Mutating a minibinder against an FkbM family methyltransferase

The starting design is a 69-residue minibinder that meets its target, an FkbM family methyltransferase from Xanthomonadaceae, in two main places. Its strands and the loop joining them bring Y14, E17, D18 and Y21 against the target helix running through M20, K23, L24, T27 and E31. Its helix lies across target Y97, F123, I157 and V182, with salt bridges to target R159, D178 and D101. Just before that helix, the backbone of binder L38 and L41 hydrogen-bonds to target R96.

Target sequence: MSRRIGAQGHVYAFEPLQVMAEKLRQTLAEERIANVSVQALALGQKDETAEFVIAVDALEYSGLKERIFDSETRVERTKVEVRRLDDVIDNSLPVRYIKIDTEGGEWGVLRGAERILRKWRPFISFEFGANSYAAYNVDPLAVHAFLTGIGYQVMDINRTPLGATEFAESSRRQEVWDYLAVPEMD

Starting binder sequence: MSEELKIDVEVKPYVTEDGVYLLAIINATNSKGGEVDLSELSDEQMIELSQKVVEKTKEAKKKLKEEKQ

Predicted structure:
């Protein structure tokens, strides 16, 4: 549900829903976890206010676009702030690892993080599948081209290297759901 | 590298009245028992870390589904 970005033992978590972000902060305080900063915003390609779809009985499937749900799932809509990762993280802050699980918004997050990806070369894990990204009109070939174009190798979670066609097919078959982008060393 | 490195990932669910959060606790220690900064991990070790984070997150999600049944 929340995304985690680690830098020198500090975590930046982004939770679009204000109420949920405050509850996460309360939980972290109760558990005496001091190295996490929670910001109440969604990450995306551009700064904006956007409608956020809430799956009332399955909050982990909430997102900026309504995904395909069972007929029994209730949804609600609210407004959230969307920001680019590049605009909310100080350029001087090293980033070593990014985990992206936005239930279909992964492409927008990647596009909004280009400066950090180029500068700090973090390892990336992201969930990606047609069942989630279809509502966002994402072209998996474009995602692969973006990552490889800035010097990342794309693989599935089992370390199978994937070219553009293989990545796109894998994301449509959804036999694996998690992918890695590994910075190439030069 | 001759250094032995142990990477442990524990994912704990935290249930709130409005939802569930998964918190990943990552520990990396060398053969001397000292903590190792993530910036010091090799590319191979970072891939291993990434795999463990994903694996443990999936395990925690599965357990939560079973508890909701």
């Amino acid at each position: 549900m929340s995304r985690r970005i680690g830098a020198q033992g500090h975590v930046y978590a982004f939770e679009p829903l204000q109420v949920m972000a405050e509850k996460l902060r309360q939980t972290l305080a109760e558990e005496r976890i001091a190295n996490v900063s929670v910001q109440a915003l969604a990450l995306g390609q551009k700064d904006e206010t956007a409608e956020f779809v809430i799956a009332v009985d399955a909050l982990e499937y909430s997102g900026l676009k309504e995904r395909i749900f069972d007929s029994e799932t209730r949804v609600e809509r609210t407004k959230v702030e969307v920001r680019r990762l590049d605009d909310v993280i100080d350029n001087s802050l090293p980033v070593r690892y990014i985990k992206i699980d936005t239930e279909g918004g992964e492409w927008g997050v990647l596009r909004g993080a280009e400066r950090i990806l180029r500068k700090w070369r973090p390892f990336i894990s992201f969930e990606f599948g047609a069942n989630s990204y279809a509502a966002y009109n994402v072209d998996p070939l474009a995602v692969h081209a973006f990552l490889t174009g800035i010097g990342y190798q794309v693989m599935d979670i089992n370390r199978t290297p994937l070219g553009a066609t293989e990545f796109a097919e894998s994301s449509r078959r959804q036999e694996v759901w998690d992918y890695l982008a590994v910075p190439e060393m030069d | 590298m001759s250094e032995e490195l142990k990477i442990d990932v524990e994912v704990k669910p935290y249930v709130t009245e409005d939802g569930v959060y998964l918190l990943a606790i990552i520990n990396a220690t060398n053969s001397k028992g000292g903590e190792v900064d993530l910036s010091e991990l090799s590319d191979e070790q970072m891939i291993e870390l990434s795999q463990k984070v994903v694996e443990k997150t999936k395990e925690a999600k599965k357990k939560l589904k079973e508890e909701k049944q």

All structures, and all effects of mutations, are computed predictions rather than measurements. Each round mutates the working design, the best binder so far, and is compared with it.

Round 1. With Y14T+Y21F, the binder is predicted to hold the target about as firmly. On the first strand, threonine gives up the tyrosine's hydrogen bond to target E31 and only grazes T27. On the second, phenylalanine loses the hydrogen bond to the target M20 backbone but packs against M20, K23 and L24. Neither hydrogen bond seems essential, and the starting design stays.

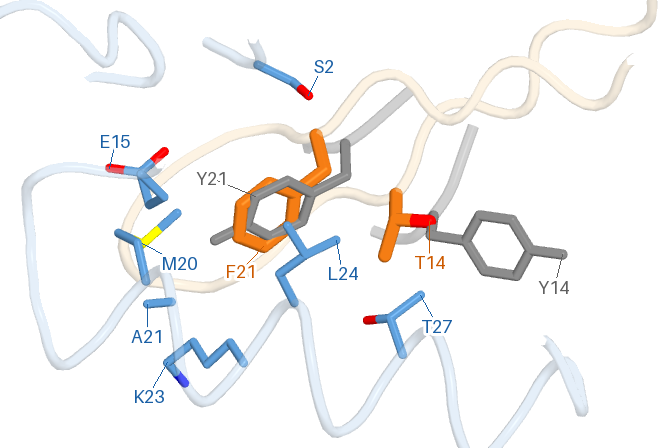
Y14T+Y21F near target M20, K23, L24 and T27, with old side chains gray, new ones orange and target residues blue. In every panel, a dashed line is a polar contact in that particular model; the text goes by what most predictions agree on, which may be fewer bonds.

Round 2. For S39K+V54N, the predicted verdict is an impaired binder, with no reliable placement on the target. Binder S39, in a loop, only brushes target R96, while V54, on the helix, packs against I157 and D178. Lysine may be repelled by the arginine, or asparagine may suit the greasy isoleucine poorly. The pair is dropped.

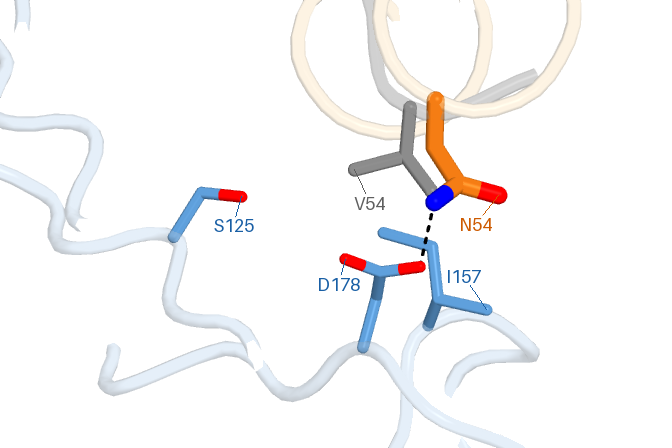
V54N near target S125, I157 and D178.

Round 3. The modelled interaction of the S39N+M46D variant loses strength, again without a dependable pose, and the pair is set aside. Binder M46, on the helix, lies against target R96, Y97 and F123. Burying a carboxylate beside two aromatic rings is plausibly costly, though the loop mutation could contribute.

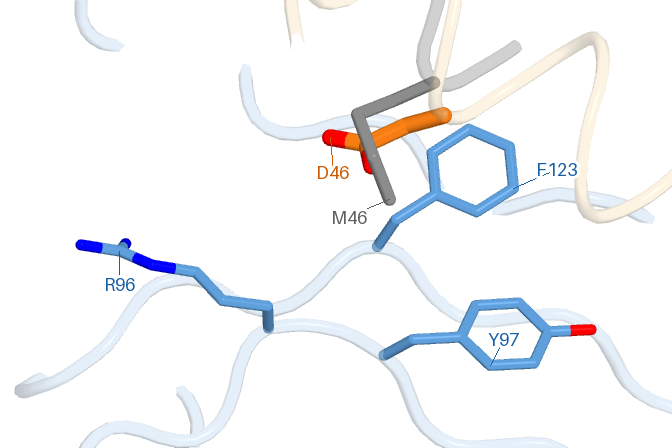
M46D near target R96, Y97 and F123.

Round 4. Y14K+Y21R may leave the binder about equally potent, by prediction. The pose shifts: binder K14 only skims target T27, and R21 leaves M20 and L24 for a faint contact with E15. Binder D18 loses its salt bridge to target K23, while L38 gains packing on R96. The strands appear able to settle in more than one way. Neither mutation is kept.

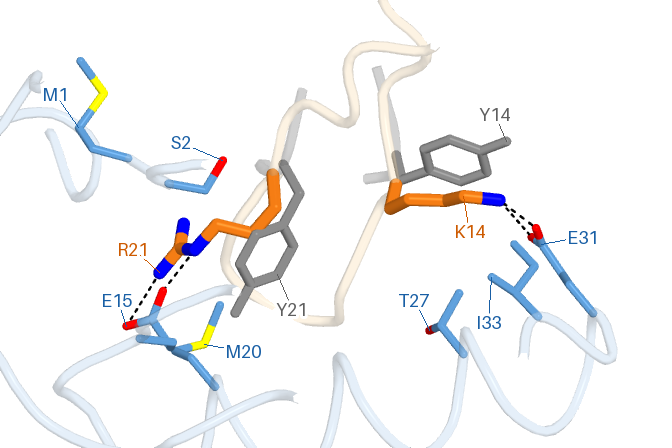
Y14K+Y21R near target E15, M20, T27 and E31.

Round 5. With I25M, the predicted interaction is essentially undisturbed. The second-strand isoleucine has no lasting target contact, whereas the longer methionine reaches target I33. Binder Y21 and L49 also pick up target E15 and Y97, respectively. The added packing brings no clear benefit, so isoleucine stays.

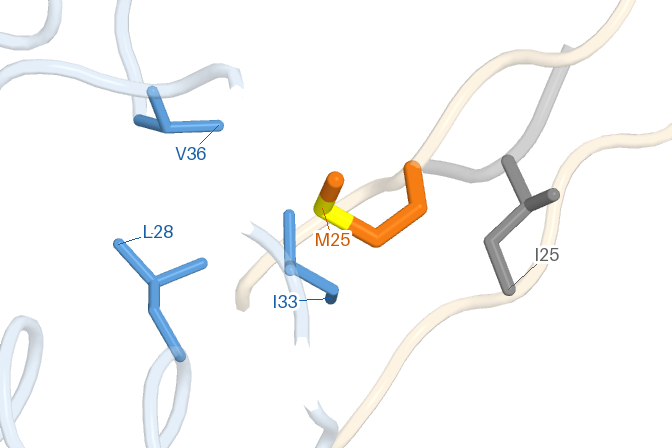
I25M near target L28, I33 and V36.

Round 6. With I47W+V54P, the binder is expected to hold the target less firmly, and no convincing pose emerges. Binder I47 nestles against target F123, R159 and V182, where tryptophan may be too large. Proline at 54 could both bend the helix and spoil its packing on target I157 and D178. Either might be responsible, and both are discarded.

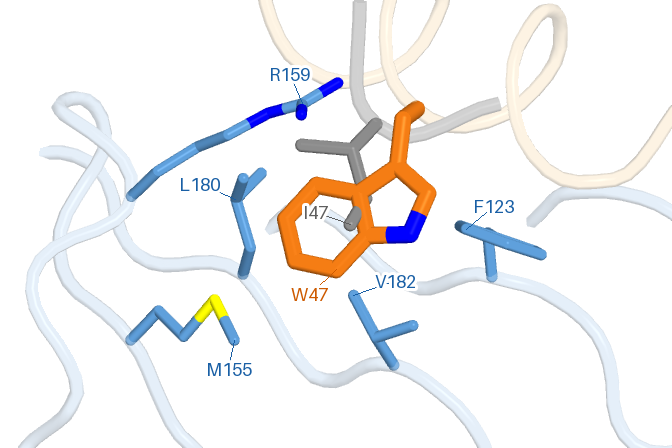
I47W near target F123, R159 and V182.

Round 7. For L22F+M46S, the computed verdict is a roughly equivalent binder, which is not adopted. Neither side chain at strand position 22 makes steady target contact. Serine at 46 keeps target F123 but lets go of R96 and Y97, and both loop hydrogen bonds to R96 disappear. Binder S39, D43 and I47 gain packing on target R96, V182 and L180, respectively, perhaps compensating. Methionine is thus replaceable here, suggesting that round 3 reflects the aspartate or its partner mutation.

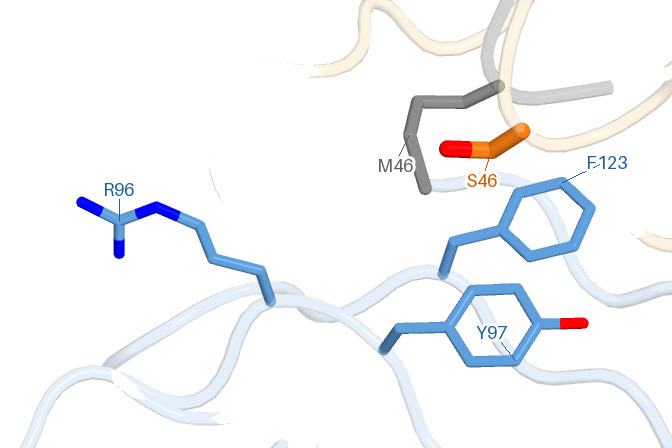
M46S near target R96, Y97 and F123.

Round 8. The modelled interaction of the D18Y variant keeps about the same strength. This loop position trades a salt bridge with target K23 for packing on V19 and M20. Binder T16 also reaches target M20, while L38 loses its hydrogen bond to R96. Gains and losses seem to cancel, and aspartate stays.

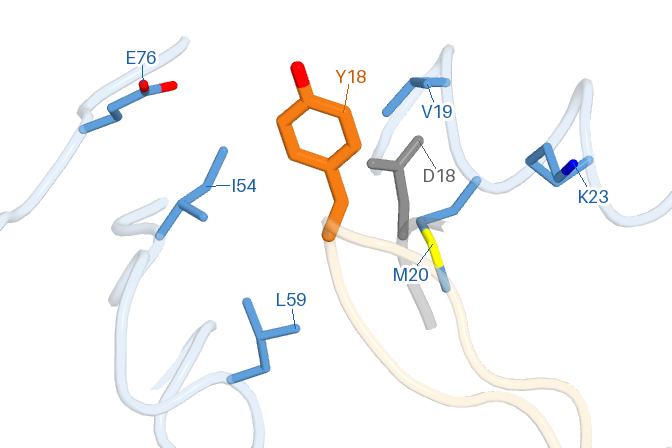
D18Y near target V19, M20 and K23.

Round 9. D43L may render the binder less potent, by prediction, and leaves it without a trustworthy pose. Binder D43 packs on target F123, which ought to welcome leucine, so the contacts do not explain the result. One possibility is that aspartate, often favorable at the start of a helix, supports the binder's own shape. It is retained.

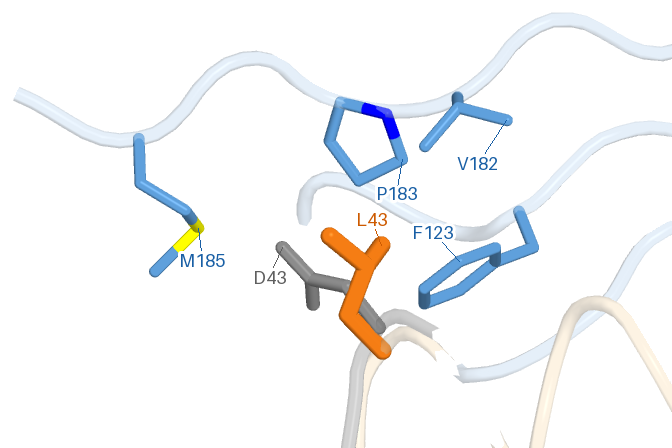
D43L near target F123, V182 and M185.

Round 10. Due to Y21F+N27K, the predicted interaction is reinforced. Without the hydroxyl's hydrogen bond, binder F21 spreads across target M20, K23, L24 and T27, and L49 gains Y97. Strand position 27 has no steady target contact before or after. Y21F brought no gain with a different partner in round 1, so credit cannot be assigned. The pair enters the working design.

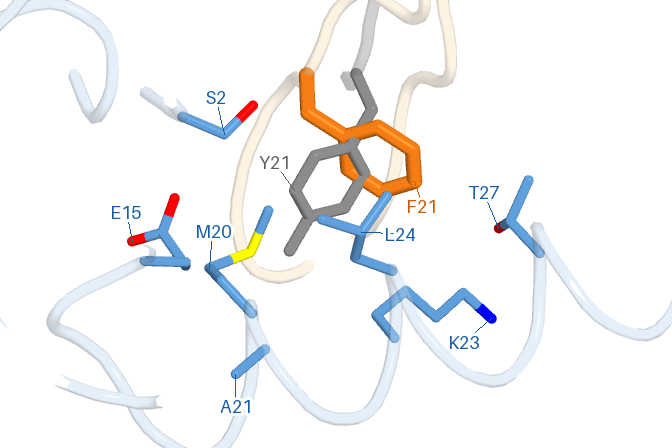
Y21F near target M20, K23, L24 and T27.

Round 11. With I25L, the binder is predicted to hold the target much as before. Leucine just reaches target I33, which isoleucine does not steadily touch. Binder D18 gains packing on target K23, and L38 loses its hydrogen bond to R96. The isomer offers no evident advantage and is not kept.

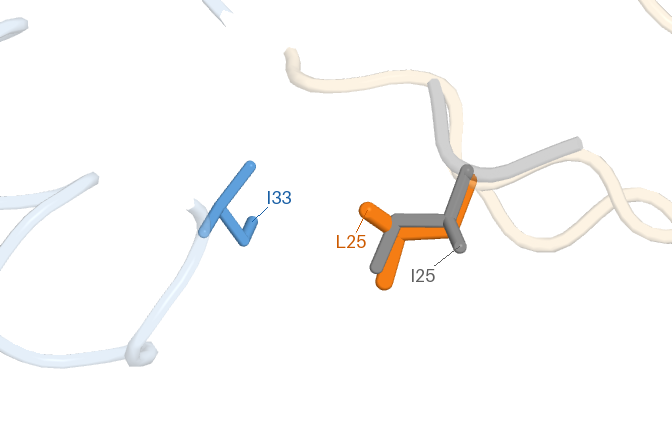
I25L near target I33.

Round 12. For K68N, the predicted verdict is a comparable binder. Near the end of the binder helix, the lysine forms a salt bridge with target E60, which the shorter, neutral asparagine gives up. This bridge probably contributes little, as is common for exposed charge pairs. The working design is unchanged.

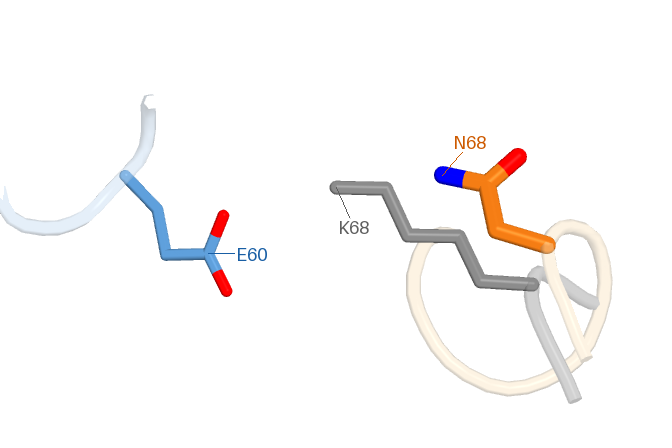
K68N near target E60.

Round 13. The modelled interaction of the A24P variant gains greatly in strength. The second-strand alanine scarcely meets target R4, but proline packs against it and forms a backbone hydrogen bond, necessarily through its carbonyl, since proline has no amide hydrogen. Binder Y14, T16 and F21 gain target L24, M20 and A13, respectively, while F21 leaves K23 and T27, and binder L23 leaves target L28. The rigid ring may hold the strand in a better-fitting shape. This single mutation is carried forward.

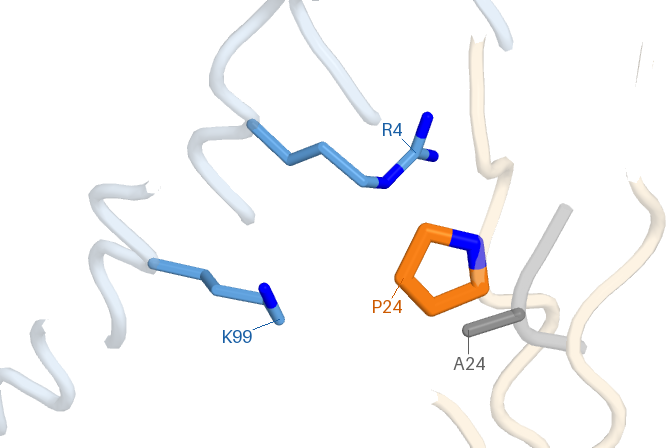
A24P near target R4 and K99.

Round 14. Y14T+I25M may render the binder more potent, by prediction. Binder T14 surrenders target T27 and the hydrogen bond to E31, packing instead on M20, K23 and L24. Binder M25 reaches target V36, K12 gains I33, and F21 gains M1 and M20. Both mutations appeared in neutral rounds earlier, so their value may depend on each other or on the mutations adopted since. Both join the working design.

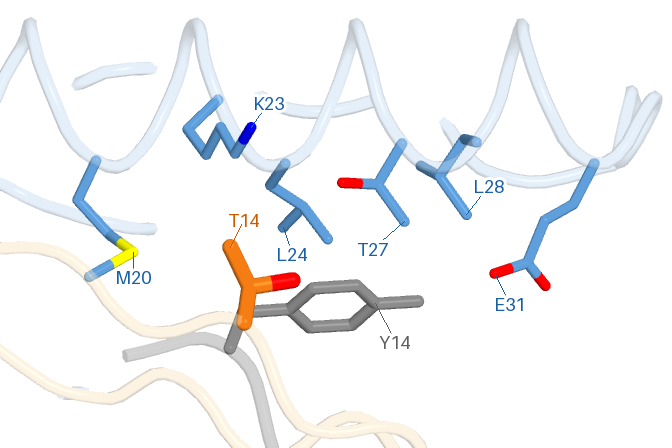
Y14T near target M20, K23, L24 and E31.

Round 15. Due to L41K+I47F, the predicted interaction is severely undermined. Binder K41 keeps the backbone hydrogen bond to target R96, and F47 adds target M155 and L180 to the isoleucine's contacts. However, the pose shifts, and binder K12, T16 and F21 lose target I33, M20 and A13, respectively. The ring may wedge the binder out of position, or lysine may unsettle the loop. The pair is rejected.

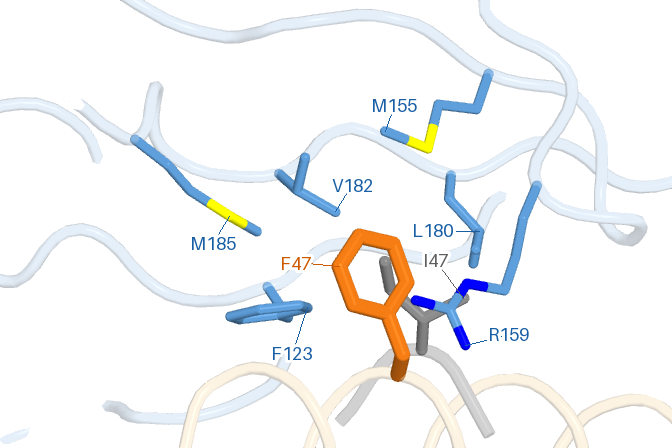
I47F near target F123, M155, R159, L180 and V182.

Round 16. With S39Q+S50W, the binder is expected to hold the target far less firmly. Binder Q39 packs on target R96, which serine only brushes. On the helix, S50 touches just target L180, whereas tryptophan also covers M155, D156, I157, D178 and Y179 and hydrogen-bonds to S125. The pose moves: binder T14 exchanges target M20 and K23 for T27, and K12 loses I33, although D18 and F21 regain target K23. Bulk under the helix may displace the strands, but tryptophan is not tested alone. Neither mutation is kept.

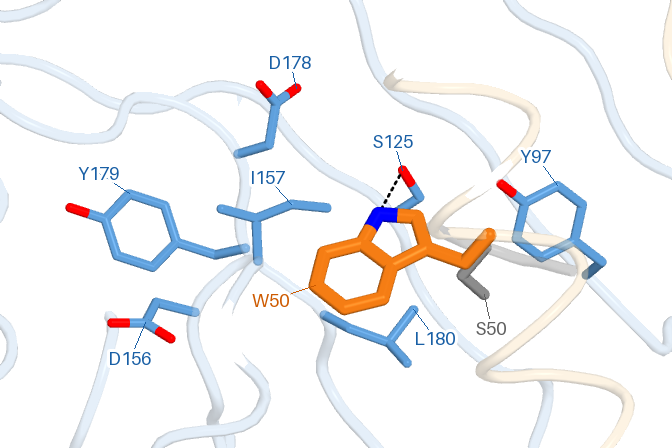
S50W near target S125, I157, D178 and L180.

The best design overall is the one from round 14, carrying Y14T+Y21F+A24P+I25M+N27K. It is predicted to bind far better than the start, with a confidently modelled interface.

Final binder sequence: MSEELKIDVEVKPTVTEDGVFLLPMIKATNSKGGEVDLSELSDEQMIELSQKVVEKTKEAKKKLKEEKQ

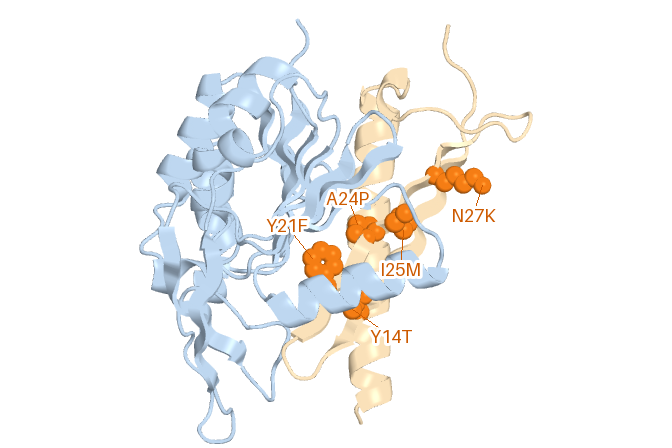
The final complex, with the target pale blue, the binder pale orange and the side chains that differ from the start as orange spheres.

The predictions favor a binder that fits both patches at once. On the strands, proline at 24 has the clearest support. Around it they favor threonine at 14 and phenylalanine at 21 against target M20 and L24, and methionine at 25 against V36, though these were adopted only in pairs, as was lysine at 27, which makes no steady contact.

On the binder helix, they favor keeping D43, with moderately sized nonpolar side chains at 46, 47 and 54 against target Y97, F123, V182 and I157, and a small residue at 50. Serine is also tolerated at 46. Binder Q51 hydrogen-bonds to target I157 and R159, while E44, K58 and K61 pair with target R159, D178 and D101/E127, respectively, though none of these is tested by mutation.

The predictions argue against leucine at 43. Less certainly, because the mutations came in pairs, they disfavor aromatic bulk at 47 or 50, aspartate at 46, asparagine or proline at 54, lysine at 41, and lysine, asparagine or glutamine at 39. Extra contacts at one position appear to help only if the rest of the binder stays well seated.